# Designing a minibinder against a Paracoccus Hpt protein

A histidine stands out on one helix of this binding site, close to a patch of hydrophobic side chains bordered by glutamates. The target is an Hpt protein from Paracoccus, possibly a single domain of it, and the binder is a 70-residue minibinder.

Target sequence: MLDWSRINELRGEVGDDEFQLILELFLDEVEGVIMRLSRRDALRLETDLHFLKGCASNLGFADFGDLCDACERKAAGGRPAEVDIESLLASYAASKRALMGRLDAALHPGRGGRRA

Starting design: GYLTPEQIRAEMEKVAARHGLEPSPAERRLLNIMIRNAQRLSGEPDVPLRDAEYILRFFDRYFRRKAEAQ

The two are predicted to dock like this:
Amino acid sequence: MLDWSRINELRGEVGDDEFQLILELFLDEVEGVIMRLSRRDALRLETDLHFLKGCASNLGFADFGDLCDACERKAAGGRPAEVDIESLLASYAASKRALMGRLDAALHPGRGGRRA
Amino acid sequence: GYLTPEQIRAEMEKVAARHGLEPSPAERRLLNIMIRNAQRLSGEPDVPLRDAEYILRFFDRYFRRKAEAQ
Repeated sequence: MLDWSRINELRGEVGDDEFQLILELFLDEVEGVIMRLSRRDALRLETDLHFLKGCASNLGFADFGDLCDACERKAAGGRPAEVDIESLLASYAASKRALMGRLDAALHPGRGGRRA
Repeated sequence: GYLTPEQIRAEMEKVAARHGLEPSPAERRLLNIMIRNAQRLSGEPDVPLRDAEYILRFFDRYFRRKAEAQ
């Protein structure tokens, strides 16, 4: 699992713009797989869940990662119909929102209230 | 199969060079974090080929975008 303090150190070293590019590219890859799952493409369900579990680890999405792992095991165990796609989508959305909220607070701790 | 961490690091250097770039120390640290996460999830000292290919494609996209911004 990624260490949040280590992620913040890396952000400070590469700068906010490069860190945001890294994050955007990471999320773009994840959201491409999420979209395929939402479109009822279950032929690669186990492989897609494995990919999402790895991405969750890199992003620090622990709850989403645990859900991906449980769903991957269901698909691998011959129970792909038991995988709740809507719960996966909801968990991802909540995790992304929490990440973005924490990153916004970390980016502007001494600049709150500044207007563009 | 698998690629070793050293093989993945060497491939990332080649990826950056194809875009005319050299990885920064921070970008090398990010690679090592992604390698360690892949090792932890597989339980193996080396990285499964499909996971290594994902890591390298990520950096190919990253360096392409970085080179285009220059």

All structures and outcomes here are computed predictions, and none has been tested in the laboratory. Each step mutates the working design, the best so far, and is compared with it.

## Step 1: L30N and R40H

Problem: On binder helix 2, Leu30 touches target Leu10 and Ile22, while Arg40 hydrogen-bonds to target Ser57. What happens with L30N and R40H?

Solution: The pair is far inferior by the score. Asn30 loses Ile22, and His40 finds no lasting partner. Either loss could be responsible.

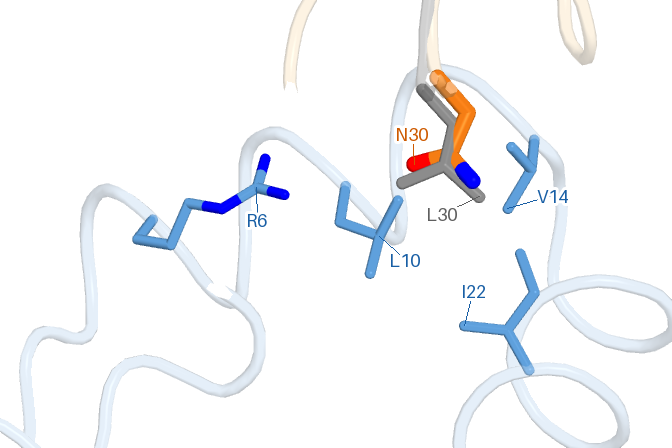
L30N, with the old side chain in gray, the new one in orange, and target Arg6, Leu10, Val14 and Ile22 in blue. Dashes in these pictures mark polar contacts in a single prediction; the text goes by what most predictions agree on, which may be fewer bonds.

## Step 2: Y54F and F58M

Problem: On binder helix 3, Tyr54 meets target Glu29 and Phe51, and Phe58 covers target Ile22, Leu25 and Phe26. How do Y54F and F58M fare?

Solution: The predicted effect is negative. Phe54 trades Glu29 for target Phe26 and Cys55, while Met58 trades Ile22 for Glu29. Poorer hydrophobic coverage at 58 may contribute, though neither mutation is tested alone.

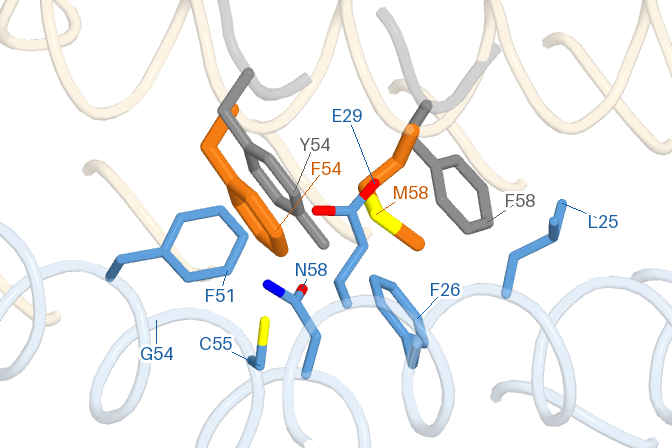
Y54F and F58M near target Leu25, Phe26, Glu29, Phe51 and Cys55.

## Step 3: V15I

Problem: Val15, on binder helix 1, has no stable contact with the target. Does V15I matter?

Solution: The score is essentially unchanged, and valine stays. Ile15 also lies off the interface, which probably explains why.

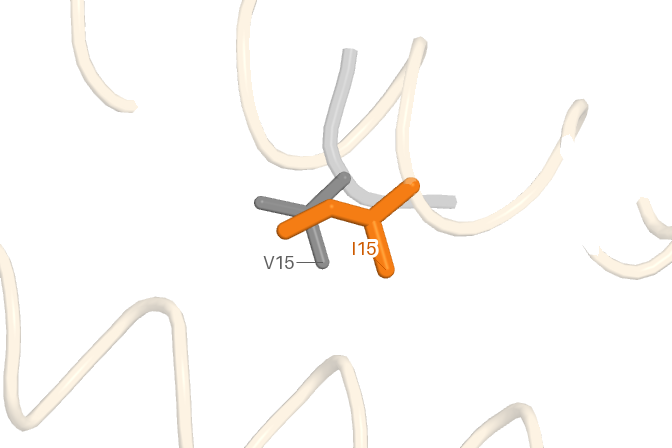
V15I, with no target residue near enough to draw.

## Step 4: N37L

Problem: Asn37, on binder helix 2, touches target Ser57 and hydrogen-bonds to target Asn58. What does N37L do?

Solution: Its predicted effect is strongly negative, and the binder can no longer be placed reliably. Leucine is similar in size but cannot form the amide's hydrogen bond, a plausible cause.

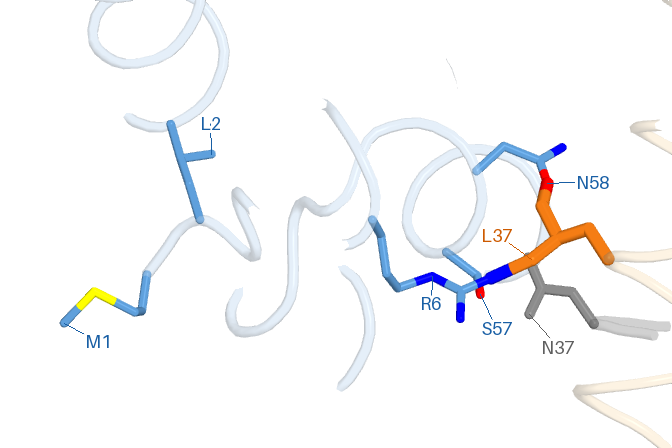
N37L near target Arg6, Ser57 and Asn58.

## Step 5: R50H

Problem: Arg50, on binder helix 3, lies against target His50 and hydrogen-bonds to it. How does R50H compare?

Solution: It is inferior by the score. A hydrogen bond survives, but the packing goes, and binder Asn37 leaves target Ser57. Arginine's long side chain seems to contribute beyond its hydrogen bond.

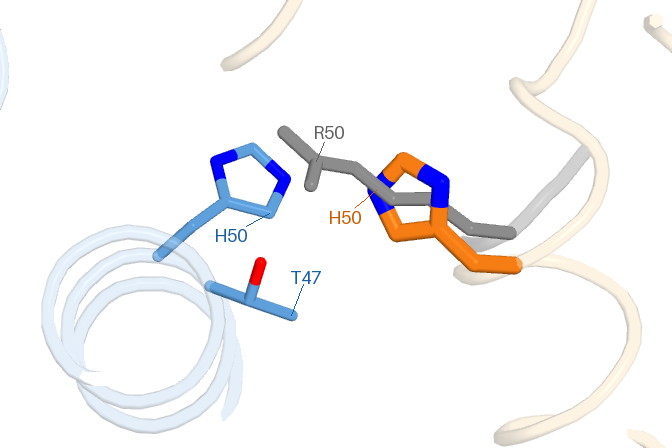
R50H beside target Thr47 and His50.

## Step 6: M34F and R61V

Problem: Met34, on binder helix 2, touches target Phe26 and Asn58. Arg61, on helix 3, touches target Leu25 and forms a salt bridge with target Glu29. What follows from M34F and R61V?

Solution: Together they have a negative predicted effect. Phe34 keeps methionine's partners, while Val61 retains only Leu25. The missing salt bridge is a likely cost, although Phe34 may share the blame.

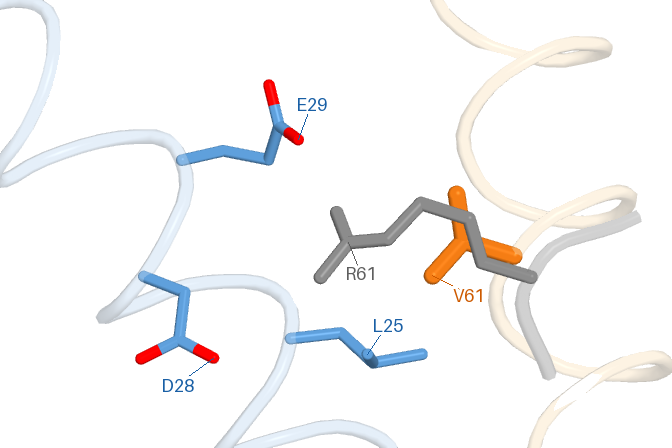
R61V near target Leu25, Asp28 and Glu29.

## Step 7: R50E

Problem: R50E reverses the charge of binder Arg50, the partner of target His50. What is the result?

Solution: By the score, the mutant is inferior. Glu50 only grazes the histidine, suggesting that a shorter, acidic side chain cannot reproduce arginine's packing and hydrogen bond.

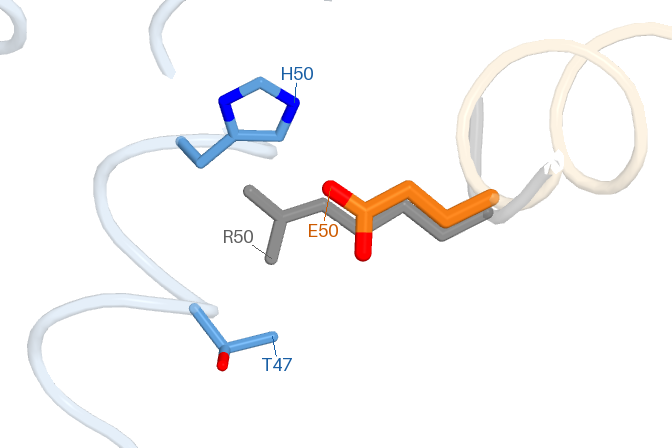
R50E beside target Thr47 and His50.

## Step 8: N37D

Problem: N37D puts a carboxylate where binder Asn37 meets target Ser57 and Asn58. How does the design respond?

Solution: It becomes far inferior by the score. Asp37 leaves those partners for a salt bridge with target Arg6. Taken with N37L, this suggests a need for the amide, which can donate hydrogen bonds as well as accept them.

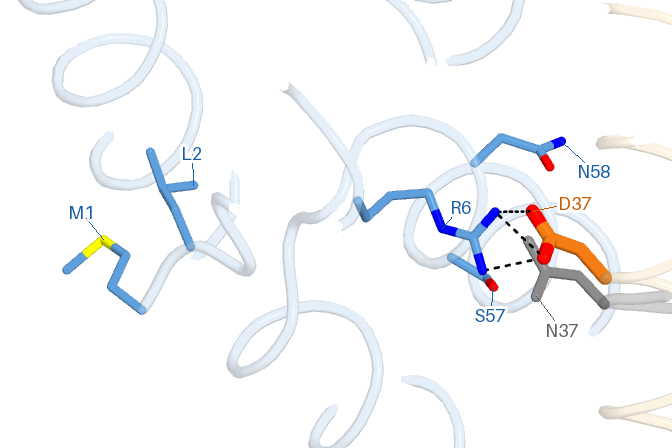
N37D near target Arg6, Ser57 and Asn58.

## Step 9: K66N

Problem: Lys66, late in binder helix 3, rests against target Glu18. What does K66N bring?

Solution: The predicted effect is negative. Asn66 merely brushes target Leu21. Binder Tyr62 gains a hydrogen bond to Glu18, but binder Asn37 and Arg61 lose some packing. A long, positive side chain probably suits this acidic edge.

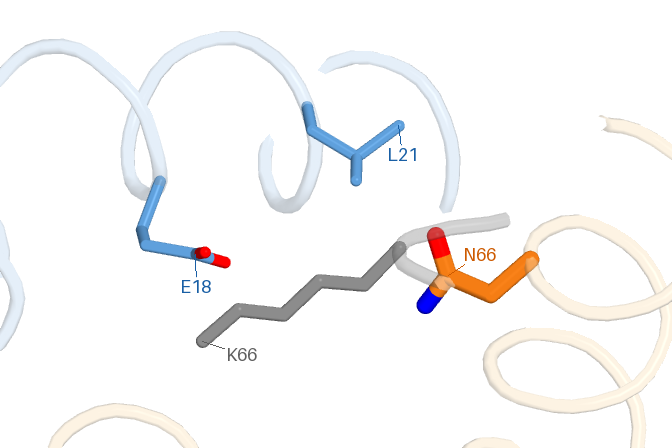
K66N near target Glu18 and Leu21.

## Step 10: F58L

Problem: Binder Phe58 spans target Ile22, Leu25 and Phe26. How does F58L fare?

Solution: Leucine is inferior by the score. It loses Ile22, and new contacts from binder helix 2 to target Glu13 and Val14 do not compensate. The ring's greater reach appears useful.

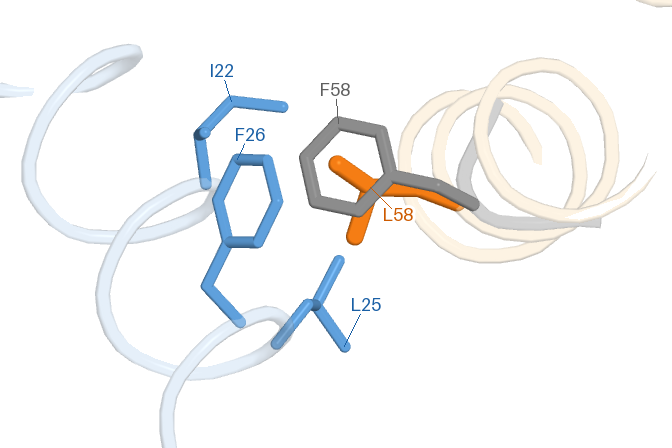
F58L with target Ile22, Leu25 and Phe26.

## Step 11: Y54D

Problem: Binder Tyr54 lies against target Glu29 and Phe51. What happens with Y54D?

Solution: The predicted effect is positive, and Y54D enters the working design. Asp54 touches only Phe51, while binder Arg40 moves near the like-charged target Arg6. These contacts do not explain the gain.

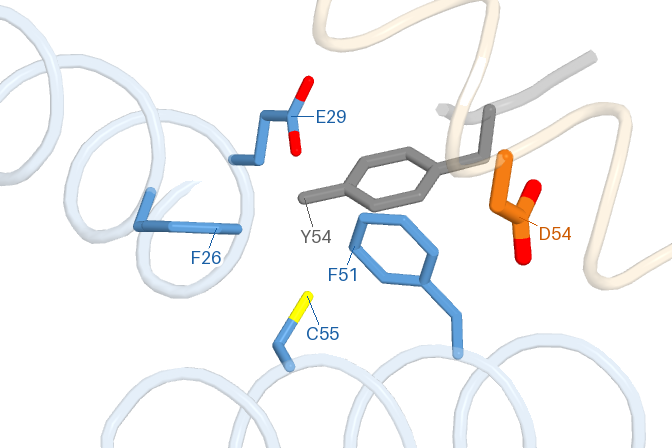
Y54D near target Phe26, Glu29, Phe51 and Cys55.

## Step 12: R29L

Problem: Arg29, on binder helix 2, lies along target Glu13 in a salt bridge. What does R29L do?

Solution: The mutant is far inferior by the score. Leu29 still touches Glu13 but cannot pair with its charge. Binder Phe58 and Tyr62 lose target Ile22, and binder Met34 loses target Asn58, so the bridge may help position the whole binder.

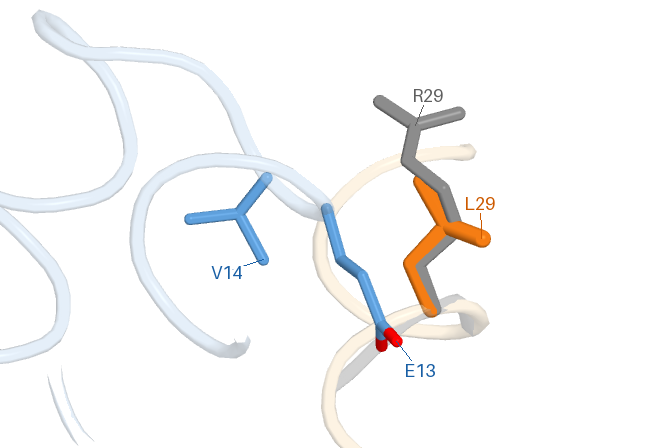
R29L near target Glu13 and Val14, with the old binder overlaid on the new pose.

## Step 13: L30F and R50E

Problem: Binder Leu30 touches target Leu10 and Ile22. Binder Arg50 holds target His50 and now also forms a salt bridge with target Glu72. How do L30F and R50E compare?

Solution: Their joint predicted effect is negative. Phe30 adds target Val14 and Phe26, but Glu50 only skims target Thr47 and His50. Since R50E was unfavorable earlier, it may account for the decline, leaving the value of Phe30 unknown.

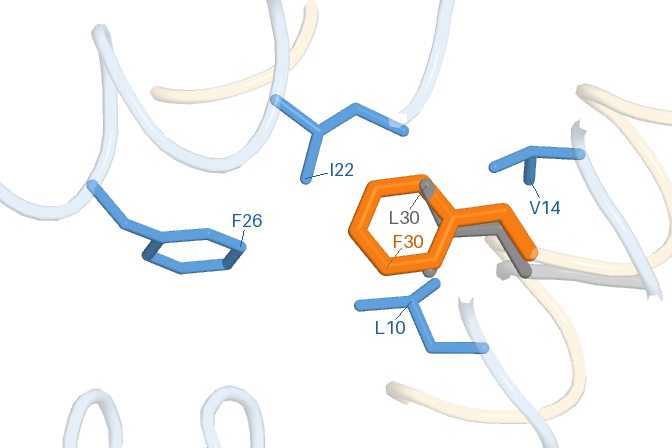
L30F among target Leu10, Val14, Ile22 and Phe26.

## Step 14: A26P and F59M

Problem: Ala26, on binder helix 2, touches target Val14, while Phe59, on helix 3, has no lasting target contact. What follows from A26P and F59M?

Solution: The pair is far superior by the score, and both join the working design. Pro26 keeps Val14, and Met59 stays off the interface. Binder Tyr62 gains a hydrogen bond to target Glu18, binder Lys66 reaches target Leu21, and binder Ile33 replaces Leu30 against target Leu10. Proline may stiffen the start of its helix, or methionine may adjust the binder's internal packing, but their effects cannot be separated.

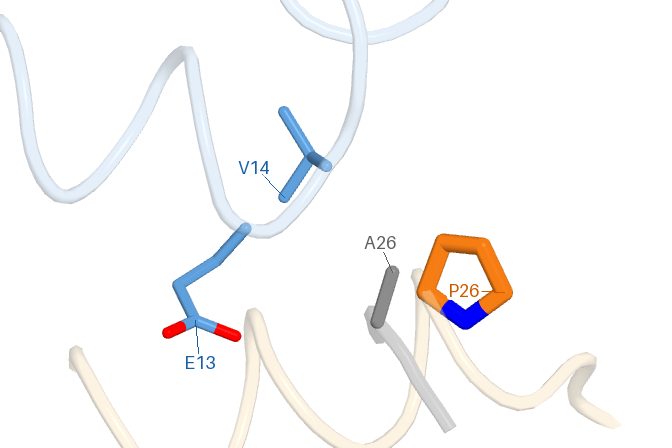
A26P beside target Glu13 and Val14.

## Step 15: F58K

Problem: F58K places a charge where binder Phe58 meets target Ile22, Leu25 and Phe26. What is the result?

Solution: A large negative effect is predicted. Lys58 forms a salt bridge with target Glu29 but gives up Ile22 and Leu25. As with leucine and methionine, incomplete coverage of the hydrophobic patch is a likely cost.

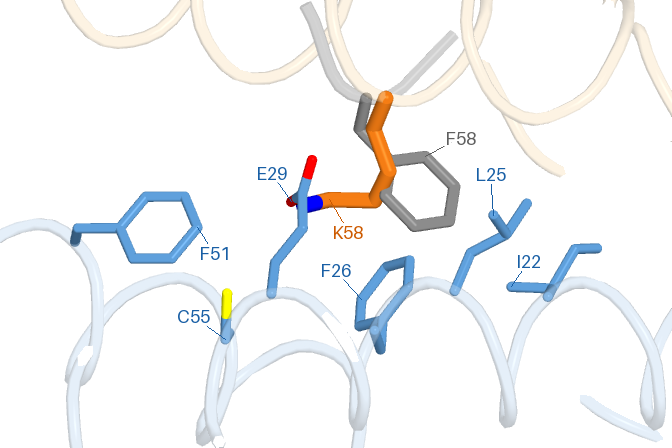
F58K near target Ile22, Leu25, Phe26 and Glu29.

## Step 16: M34Y and R50G

Problem: Binder Met34 contacts target Phe26 and Asn58, and binder Arg50 engages target His50 and Glu72. How do M34Y and R50G fare?

Solution: By the score, they are far inferior. Tyr34 loses Phe26, Gly50 holds no partner, and binder Pro26 and Lys66 lose contacts too. Either the bulky tyrosine or the flexible glycine could unsettle the interface.

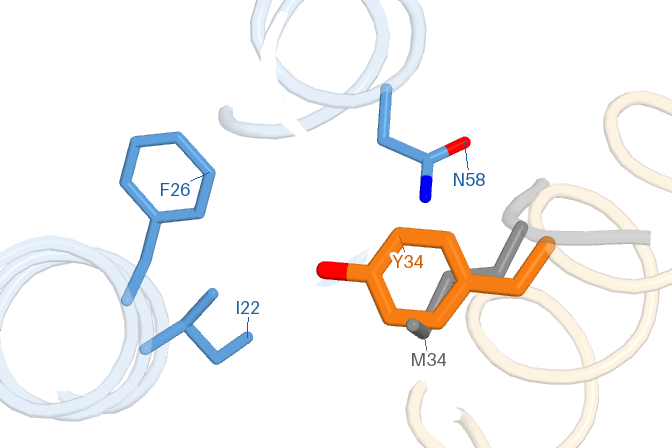
M34Y near target Ile22, Phe26 and Asn58.

## Step 17: P26Y

Problem: Binder Pro26 rests on target Val14. What does P26Y do?

Solution: The predicted effect is strongly negative. Tyr26 keeps Val14 and adds target Glu18, so lost contacts are not the explanation. Proline's compactness or rigidity may be what counts.

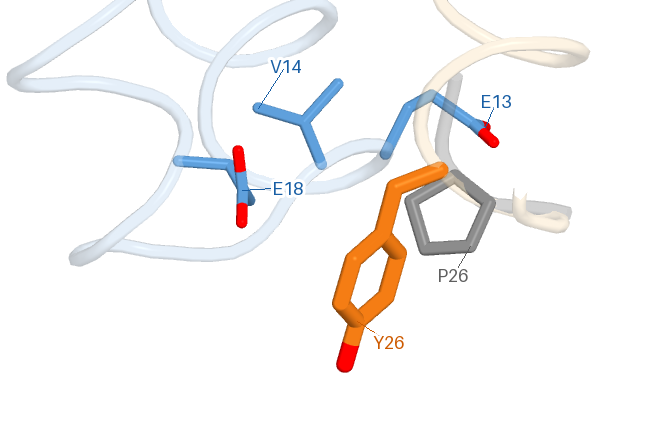
P26Y near target Glu13, Val14 and Glu18.

## The final design

The best design comes from step 14 and carries A26P, Y54D and F59M. It is far superior to the start by the score, and its interface is predicted with confidence.

Final sequence: GYLTPEQIRAEMEKVAARHGLEPSPPERRLLNIMIRNAQRLSGEPDVPLRDAEDILRFMDRYFRRKAEAQ

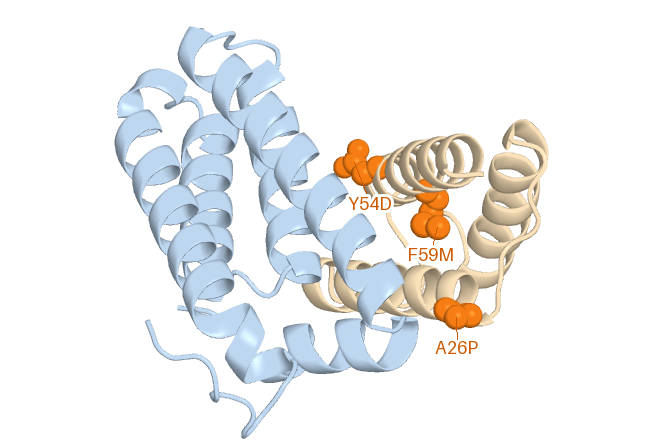
The final complex, with the target pale blue, the binder pale orange, and the A26P, Y54D and F59M side chains as orange spheres.

## What this target wants

On binder helix 2, the predictions favor compact Pro26 against target Val14, positive Arg29 beside target Glu13, and the Asn37 amide at target Ser57 and Asn58. On helix 3, they favor long, positive Arg50 at target His50 and Glu72, aspartate over tyrosine at 54, aromatic Phe58 across target Ile22, Leu25 and Phe26, and Lys66 near target Glu18. Binder Leu30, Met34, Arg40, Met59 and Arg61 are reasonable to keep, though their evidence comes only from paired mutations.

The predictions disfavor removing the positive charges that face the target's glutamates, shrinking or charging binder position 58, replacing the amide at 37, and putting a bulky ring at 26. A new salt bridge or extra contact does not by itself make a design superior.